Substitutions in a minibinder designed against GlpE

The target was the thiosulfate sulfurtransferase GlpE.

Target sequence: MSYAGDITPGQAWELLRDNPDAVLVDVRTEAEWRFVGVPDTTSIERPTALIEWVDGTGAPNPAFVEQLKQVLADRAGDSDAPVIFLCRSGQRSIGAATAATAAGFAPSYNVLEGFEGPLDAEGHRGGAGWRALGLPWRQS

Starting binder sequence: QNEYDEYFKGMTDEEKRREYEENSLPSDEFFDRLPKQIKKGKEKGISVAEVIRRVVAANKRKRNQ

Predicted structure:
């Protein structure tokens, strides 16, 4: 498998809550974090890491795996706890989960619909995803 | 320092709230265009913060038309 699979935002929340070493990794850009907001997992005492999959110019982040290793180094030992990847609508995070798996971090999951969800028929976001489900989030 | 911190530098909490409330969060057009505009700005020595200000200002003018 290139990664462990796709999960809904609700399933992602449950995995984070139920697995003490699980980590949510938001792979959007700094602009998205600053202007849209970020997931807030503090109520279940789990970390959310912010690691760009592509940088602010749109170029691949060559340090992605190294930054991921640094974030996950704070976990105990040889943790098999889930690593959960989230982007805007669930596309970039497939690449991130695949790269994490190739680097030896399993299981790595992709969050369907991401933070804001896909565009609907009227060209709007907000009908699906982390925020639309009512999961906690904050604007920095 | 984070290049995006410069954009928010000097804003009070009230100014930040007004920015989000009055101008809405950036659109798909903003996020589709921003990477290219940042790349062009870097080639010309224009800061990321200044690029963002220009894109936000352009979006405000378009929205008000």

All structures, and the effect of every substitution, were computed predictions rather than measurements.

Step 1 made the binder substitutions Y20→F and L25→P. Y20, in helix 2, lay against target F35 and Q139, while the loop residue L25 had no consistent contact. Predicted affinity fell, and the starting design was retained. The variant could not be placed reliably on the target, so either the lost hydroxyl or the backbone restriction of proline could have been responsible.

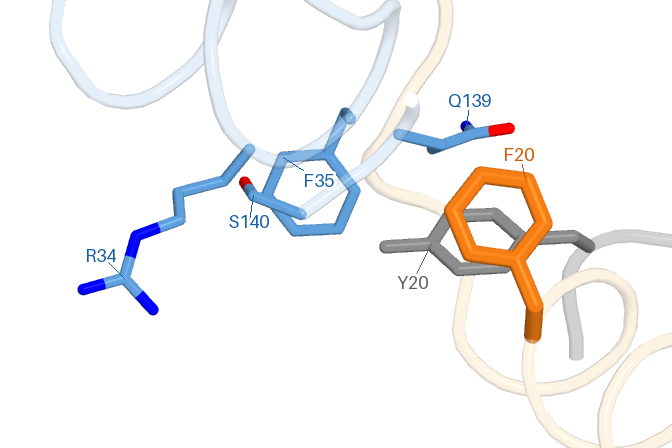
Binder Y20→F overlaid on the earlier design's pose near target F35 and Q139, with the old side chain gray, the new one orange and target residues blue. In every panel, a dashed line is a polar contact in that particular model; some don't hold up in repeat predictions, and the text doesn't count them.

Step 2 paired L25→P with K40→E in binder helix 3. Neither original residue held a steady contact with the target. Predicted affinity was much lower, and no dependable binding mode emerged. The recurrence of L25→P suggested that the loop tolerated proline poorly, although the charge reversal may also have contributed.

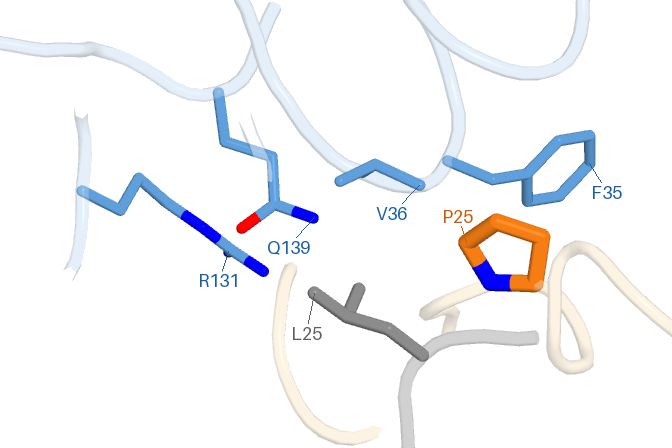
Binder L25→P on the earlier pose, with target F35, V36, R131 and Q139.

Step 3 combined Y4→H in binder helix 1 with P26→S in the loop. Y4 had rested against target E30, A31 and R34, whereas P26 had no persistent partner. The pair was predicted to be strongly deleterious and left the binder's position uncertain. Histidine may have covered the patch less well than the larger tyrosine, or serine may have loosened the loop.

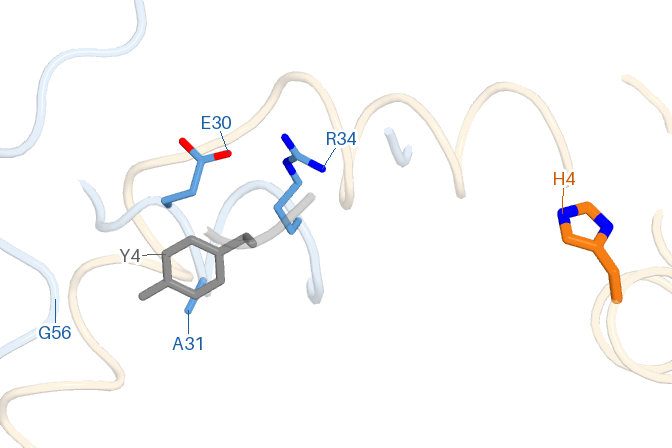
Binder Y4→H on the earlier pose, with target E30, A31 and R34.

In step 4 the binder received Y20→L and S24→G. Y20 had touched target F35 and Q139, and S24, in the loop, had made no regular contact. Predicted affinity fell sharply, with no well-defined complex. Leucine lacks a flat ring to lay against target F35, and glycine adds backbone flexibility, so both were plausible causes.

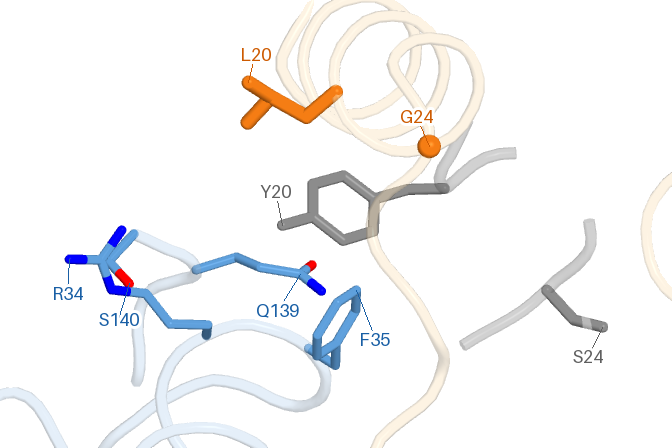
Binder Y20→L and S24→G on the earlier pose, with target R34, F35 and Q139.

Step 5 joined Y20→L to D5→E in binder helix 1, replacing both the ring beside target F35 and an aspartate that formed a salt bridge with target R34. Predicted affinity was far lower, and new contacts could not be assigned. Glutamate kept the charge, which cast suspicion on leucine, though the longer acid may have fitted the salt bridge poorly.

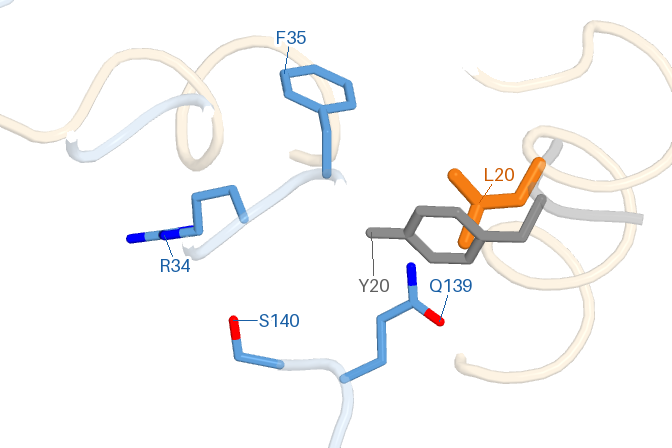
Binder Y20→L on the earlier pose, beside target R34, F35 and Q139.

Step 6 tested Y20→L with P35→D, at a position in binder helix 3 that touched target T57. This was predicted to be highly deleterious, and the binding mode was unresolved. Three large losses sharing Y20→L suggested that leucine was a poor replacement for the ring, although it was never tested alone.

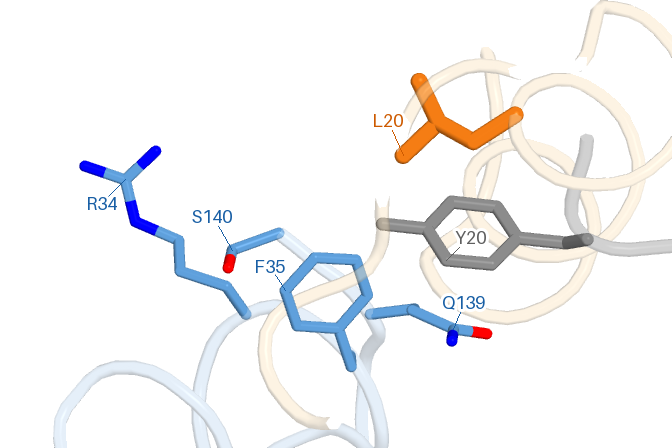
Binder Y20→L on the earlier pose, near target F35, Q139 and S140.

Step 7 introduced D13→P and Y20→F, both in binder helix 2. D13 had no lasting target contact, while Y20 met target F35 and Q139. Predicted affinity rose, and the variant became the best design so far. F20 kept both partners and also reached target V36, G37 and W137. Elsewhere, binder Y4 gained contact with target F35, binder S24 hydrogen-bonded to target R131, and binder L25 met target E116, while binder P35 lost target T57.

Removing the hydroxyl probably let the ring settle further into a largely nonpolar site, which would also point to L25→P as the liability in step 1. Binder P13 remained off the interface, but proline can favor the start of a helix, so the gain could not be assigned to F20 alone.

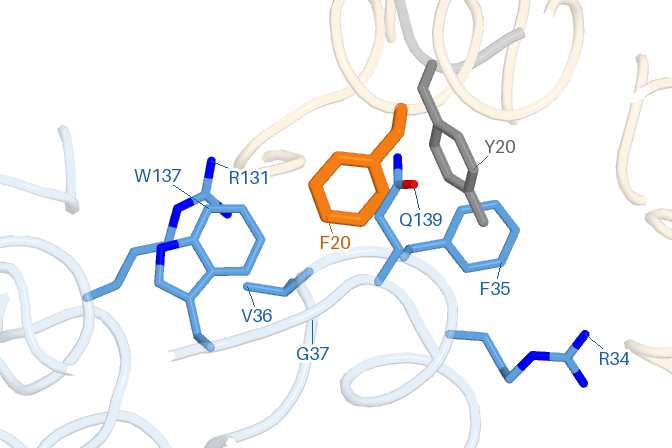
Binder Y20→F among target F35, V36, G37, W137 and Q139.

Step 8 applied D5→T and I52→E to this new binder. D5 had paired with target R34, and I52, in helix 4, had leaned on target F35. Predicted affinity fell steeply, and the variant had no reliable placement. Threonine could not preserve the salt bridge, and glutamate would have brought a charge against a nonpolar ring; either could explain the loss.

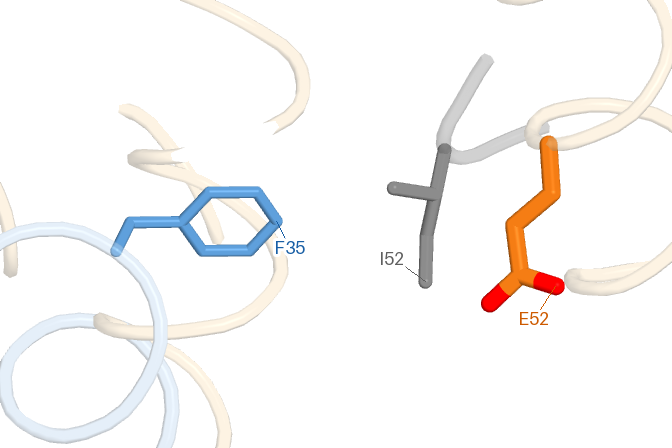
Binder I52→E on the earlier pose, beside target F35.

Step 9 made E19→A in binder helix 2 and N59→D in helix 4, where neither residue steadily touched the target. Predicted affinity was higher, and both substitutions were carried forward. The new residues also stayed clear of the target. Binder K16 gained a backbone hydrogen bond to target Q139, whereas binder P26 lost one to target R88, and binder P35 and V56 lost contact with target G56 and F35, respectively. These shifts did not readily explain the gain, though alanine may have stabilized the helix carrying F20.

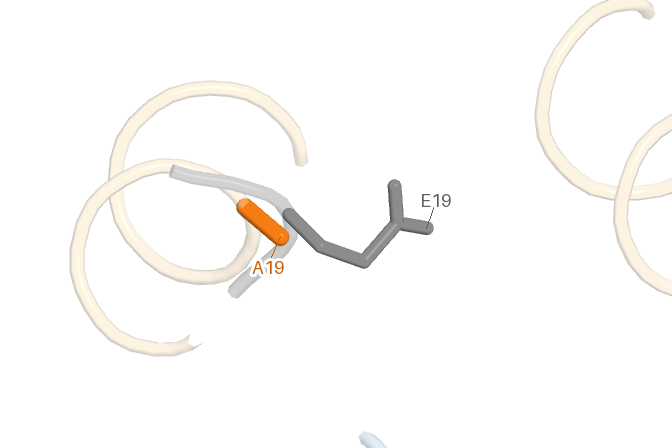
Binder E19→A, with no target residue near enough to be drawn.

Step 10 altered the binder loop with S24→G and L25→P. In the best design so far, S24 had no stable partner, but L25 lay against target E116 and R131. The combination was predicted to be severely deleterious, and no clear complex formed. Proline probably removed the leucine's packing and, with glycine beside it, may have reshaped the loop.

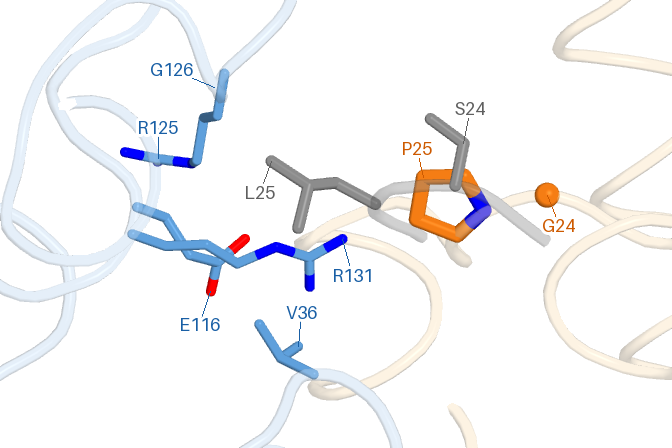
Binder L25→P and S24→G on the earlier pose, with target E116, R125 and R131.

Step 11 combined L25→P with R33→E in binder helix 3. Of the two original residues, only L25 engaged the target, at E116 and R131. Predicted affinity was much lower, and the binder's orientation was uncertain. The result fitted a recurring cost of proline in the loop, without separating it from the charge reversal.

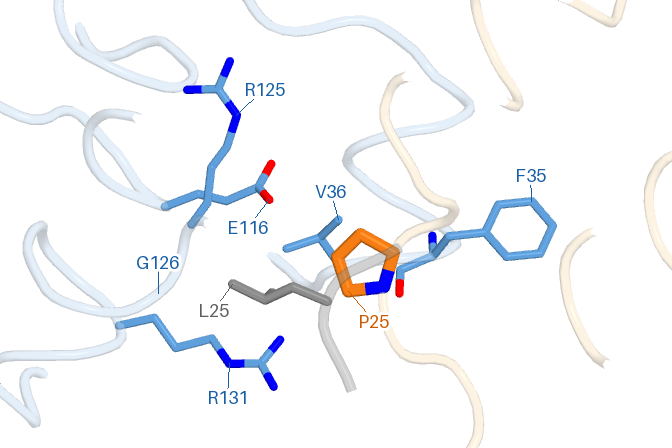
Binder L25→P on the earlier pose, near target V36, E116 and R131.

In step 12, L25→P was accompanied by N2→S near the binder's amino terminus. L25 touched target E116 and R131, while N2 had no consistent contact in this design. Predicted affinity fell a long way, leaving no interpretable interface. Every variant containing L25→P had now lost ground regardless of its partner, making proline the likeliest common cause.

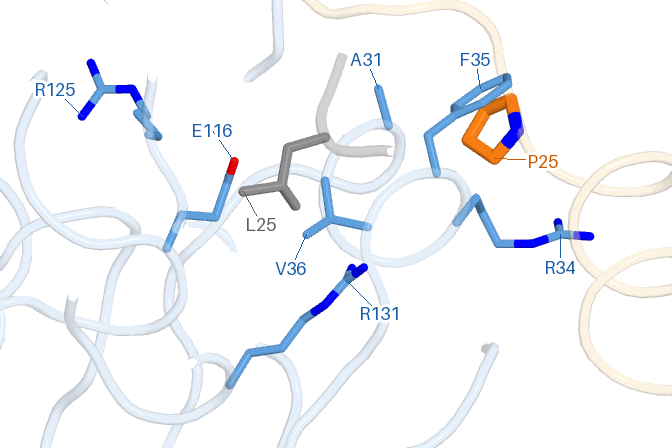
Binder L25→P on the earlier pose, with target F35, E116, R125 and R131.

Step 13 made the binder substitutions F20→Y and L25→K. F20 had sat among target F35, V36, G37, W137 and Q139, and L25 against target E116 and R131. The pair was predicted to be strongly deleterious, and its contacts could not be trusted. The restored hydroxyl may have been costly to bury, and lysine may have been repelled by target R131 despite the nearby glutamate.

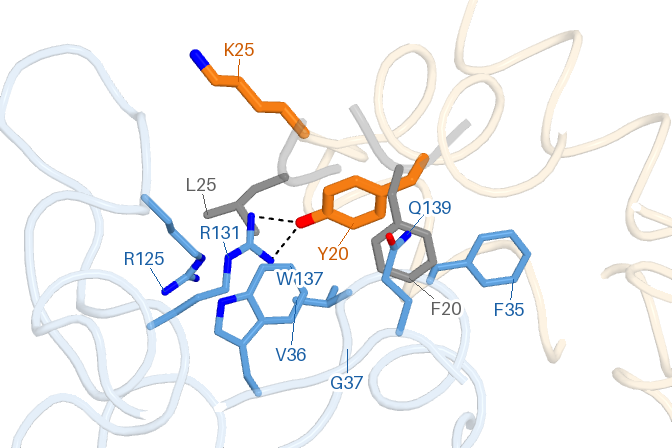
Binder F20→Y and L25→K, with target F35, R131, W137 and Q139.

Step 14 paired F20→N with D28→Q in binder helix 3. F20 had occupied the site around target F35 and W137, and D28 had formed salt bridges with target R88 and R125. Predicted affinity was far lower, with no settled binding mode. A small polar amide was unlikely to replace the ring's packing, and neutral glutamine could not offer the arginines a countercharge.

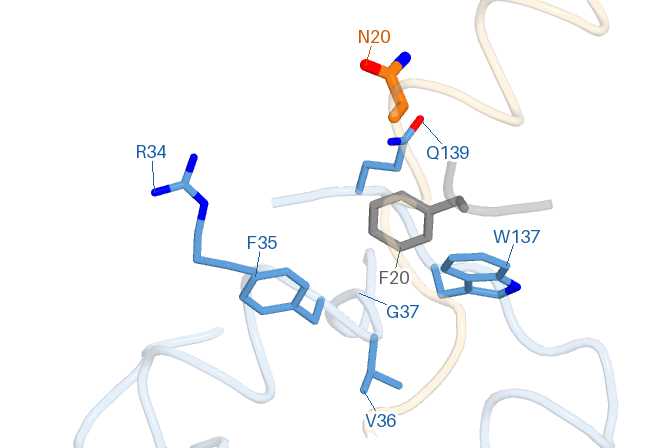
Binder F20→N on the earlier pose, among target F35, V36, W137 and Q139.

Step 15 introduced Q1→D at the binder's terminus and F8→Y in helix 1. Q1 had touched target E30, and F8 had packed against target R34 and F35. Predicted affinity fell sharply, and the complex was poorly defined. Aspartate may have been repelled by target E30, or the added hydroxyl may have lacked room or a polar partner.

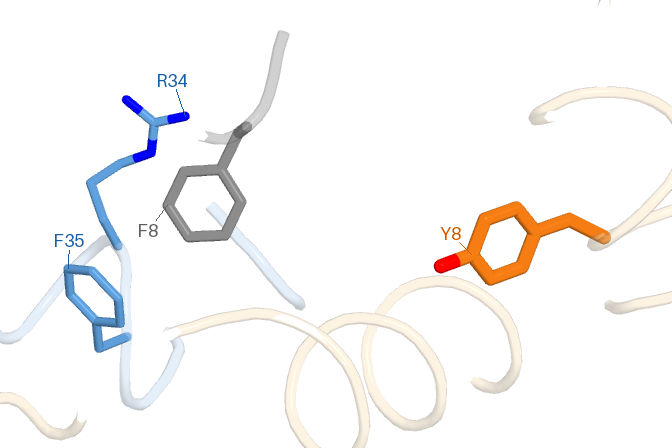
Binder F8→Y on the earlier pose, beside target R34 and F35.

Step 16 made E3→D in binder helix 1 and R33→E in helix 3, neither at a position with a sustained target contact. The pair was predicted to be beneficial and was kept in the best design so far. The new residues made no steady contacts either, so direct interactions did not account for the gain. A more negative binder may have suited this arginine-rich target surface. The result also implicated L25→P, rather than R33→E, in step 11.

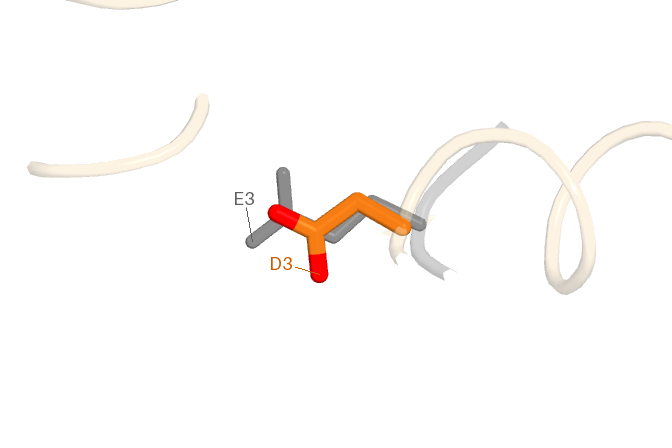
Binder E3→D, with no target residue close enough to be shown.

Step 17 tested N2→S with E21→D in binder helix 2. In this design N2 hydrogen-bonded to target E30, while E21 had no regular partner. Predicted affinity was essentially unchanged, and the substitutions were not adopted. S2 preserved the hydrogen bond and D21 stayed off the interface, suggesting that either small polar residue could serve at binder position 2 and that proline had driven the loss in step 12.

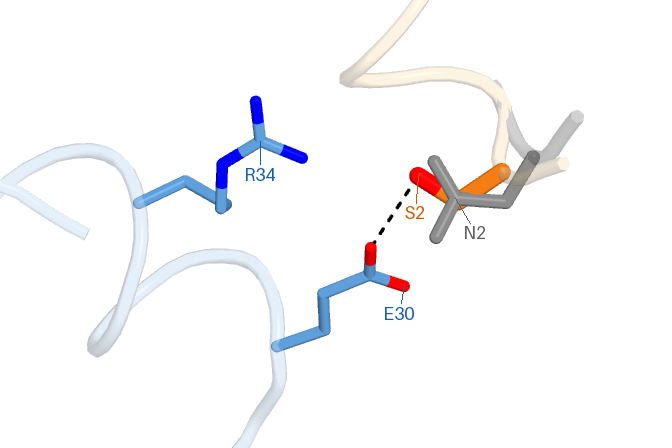
Binder N2→S, with target E30 and R34.

Step 18 changed binder helix 1 with Y4→W and F8→V. Y4 had covered target E30, A31, R34 and F35, and F8 shared the latter two. Predicted affinity was much lower, and the variant could not be positioned with confidence. Tryptophan may have been too bulky, while valine is shorter than phenylalanine and less suited to a helix.

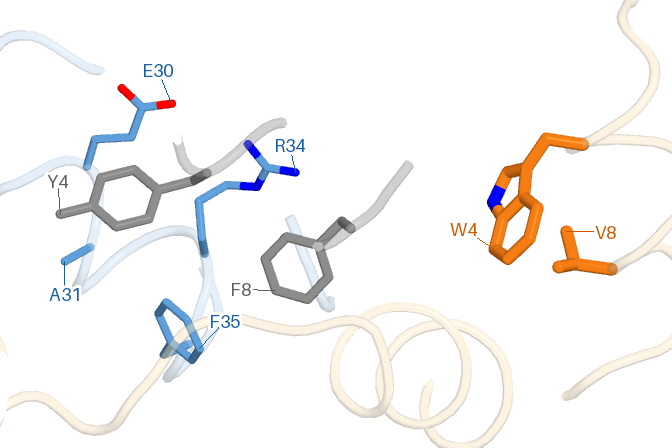
Binder Y4→W and F8→V on the earlier pose, with target E30, A31, R34 and F35.

The best design overall came from step 16 and carried E3→D, D13→P, E19→A, Y20→F, R33→E and N59→D. Its predicted affinity was far higher than that of the starting design, and its interface was modelled with confidence.

Final binder sequence: QNDYDEYFKGMTPEEKRRAFEENSLPSDEFFDELPKQIKKGKEKGISVAEVIRRVVAADKRKRNQ

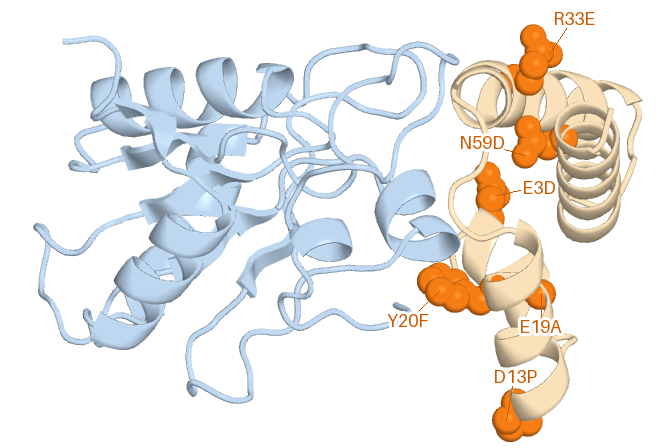
The whole final complex, with the target pale blue, the binder pale orange and side chains that differ from the start as orange spheres.

Taken together, the predictions favored a binder that surrounded target F35 with aromatic and nonpolar side chains, supplied by binder Y4, Y7, F8, F20, F30, F31 and I52. Phenylalanine was the preferred residue at binder position 20, where it also reached target V36, G37, W137 and Q139. Around this core, the favored design placed acids against arginines, with binder D5 at target R34 and binder D28 at target R88 and R125. Its loop laid L25 against target E116 and R131 and hydrogen-bonded to the latter through S24. Binder K16 made a backbone hydrogen bond to target Q139, and either asparagine or serine at binder position 2 could reach target E30.

The predictions most consistently disfavored proline at binder position 25 and non-aromatic residues at position 20. They also went against variants that altered the rings at binder positions 4 and 8, neutralized the salt-bridging acids or put a charge at position 52. Most retained substitutions lay outside the interface, suggesting that helix stability and overall negative charge also mattered. Because substitutions were always made in pairs, each single-position preference remained an inference.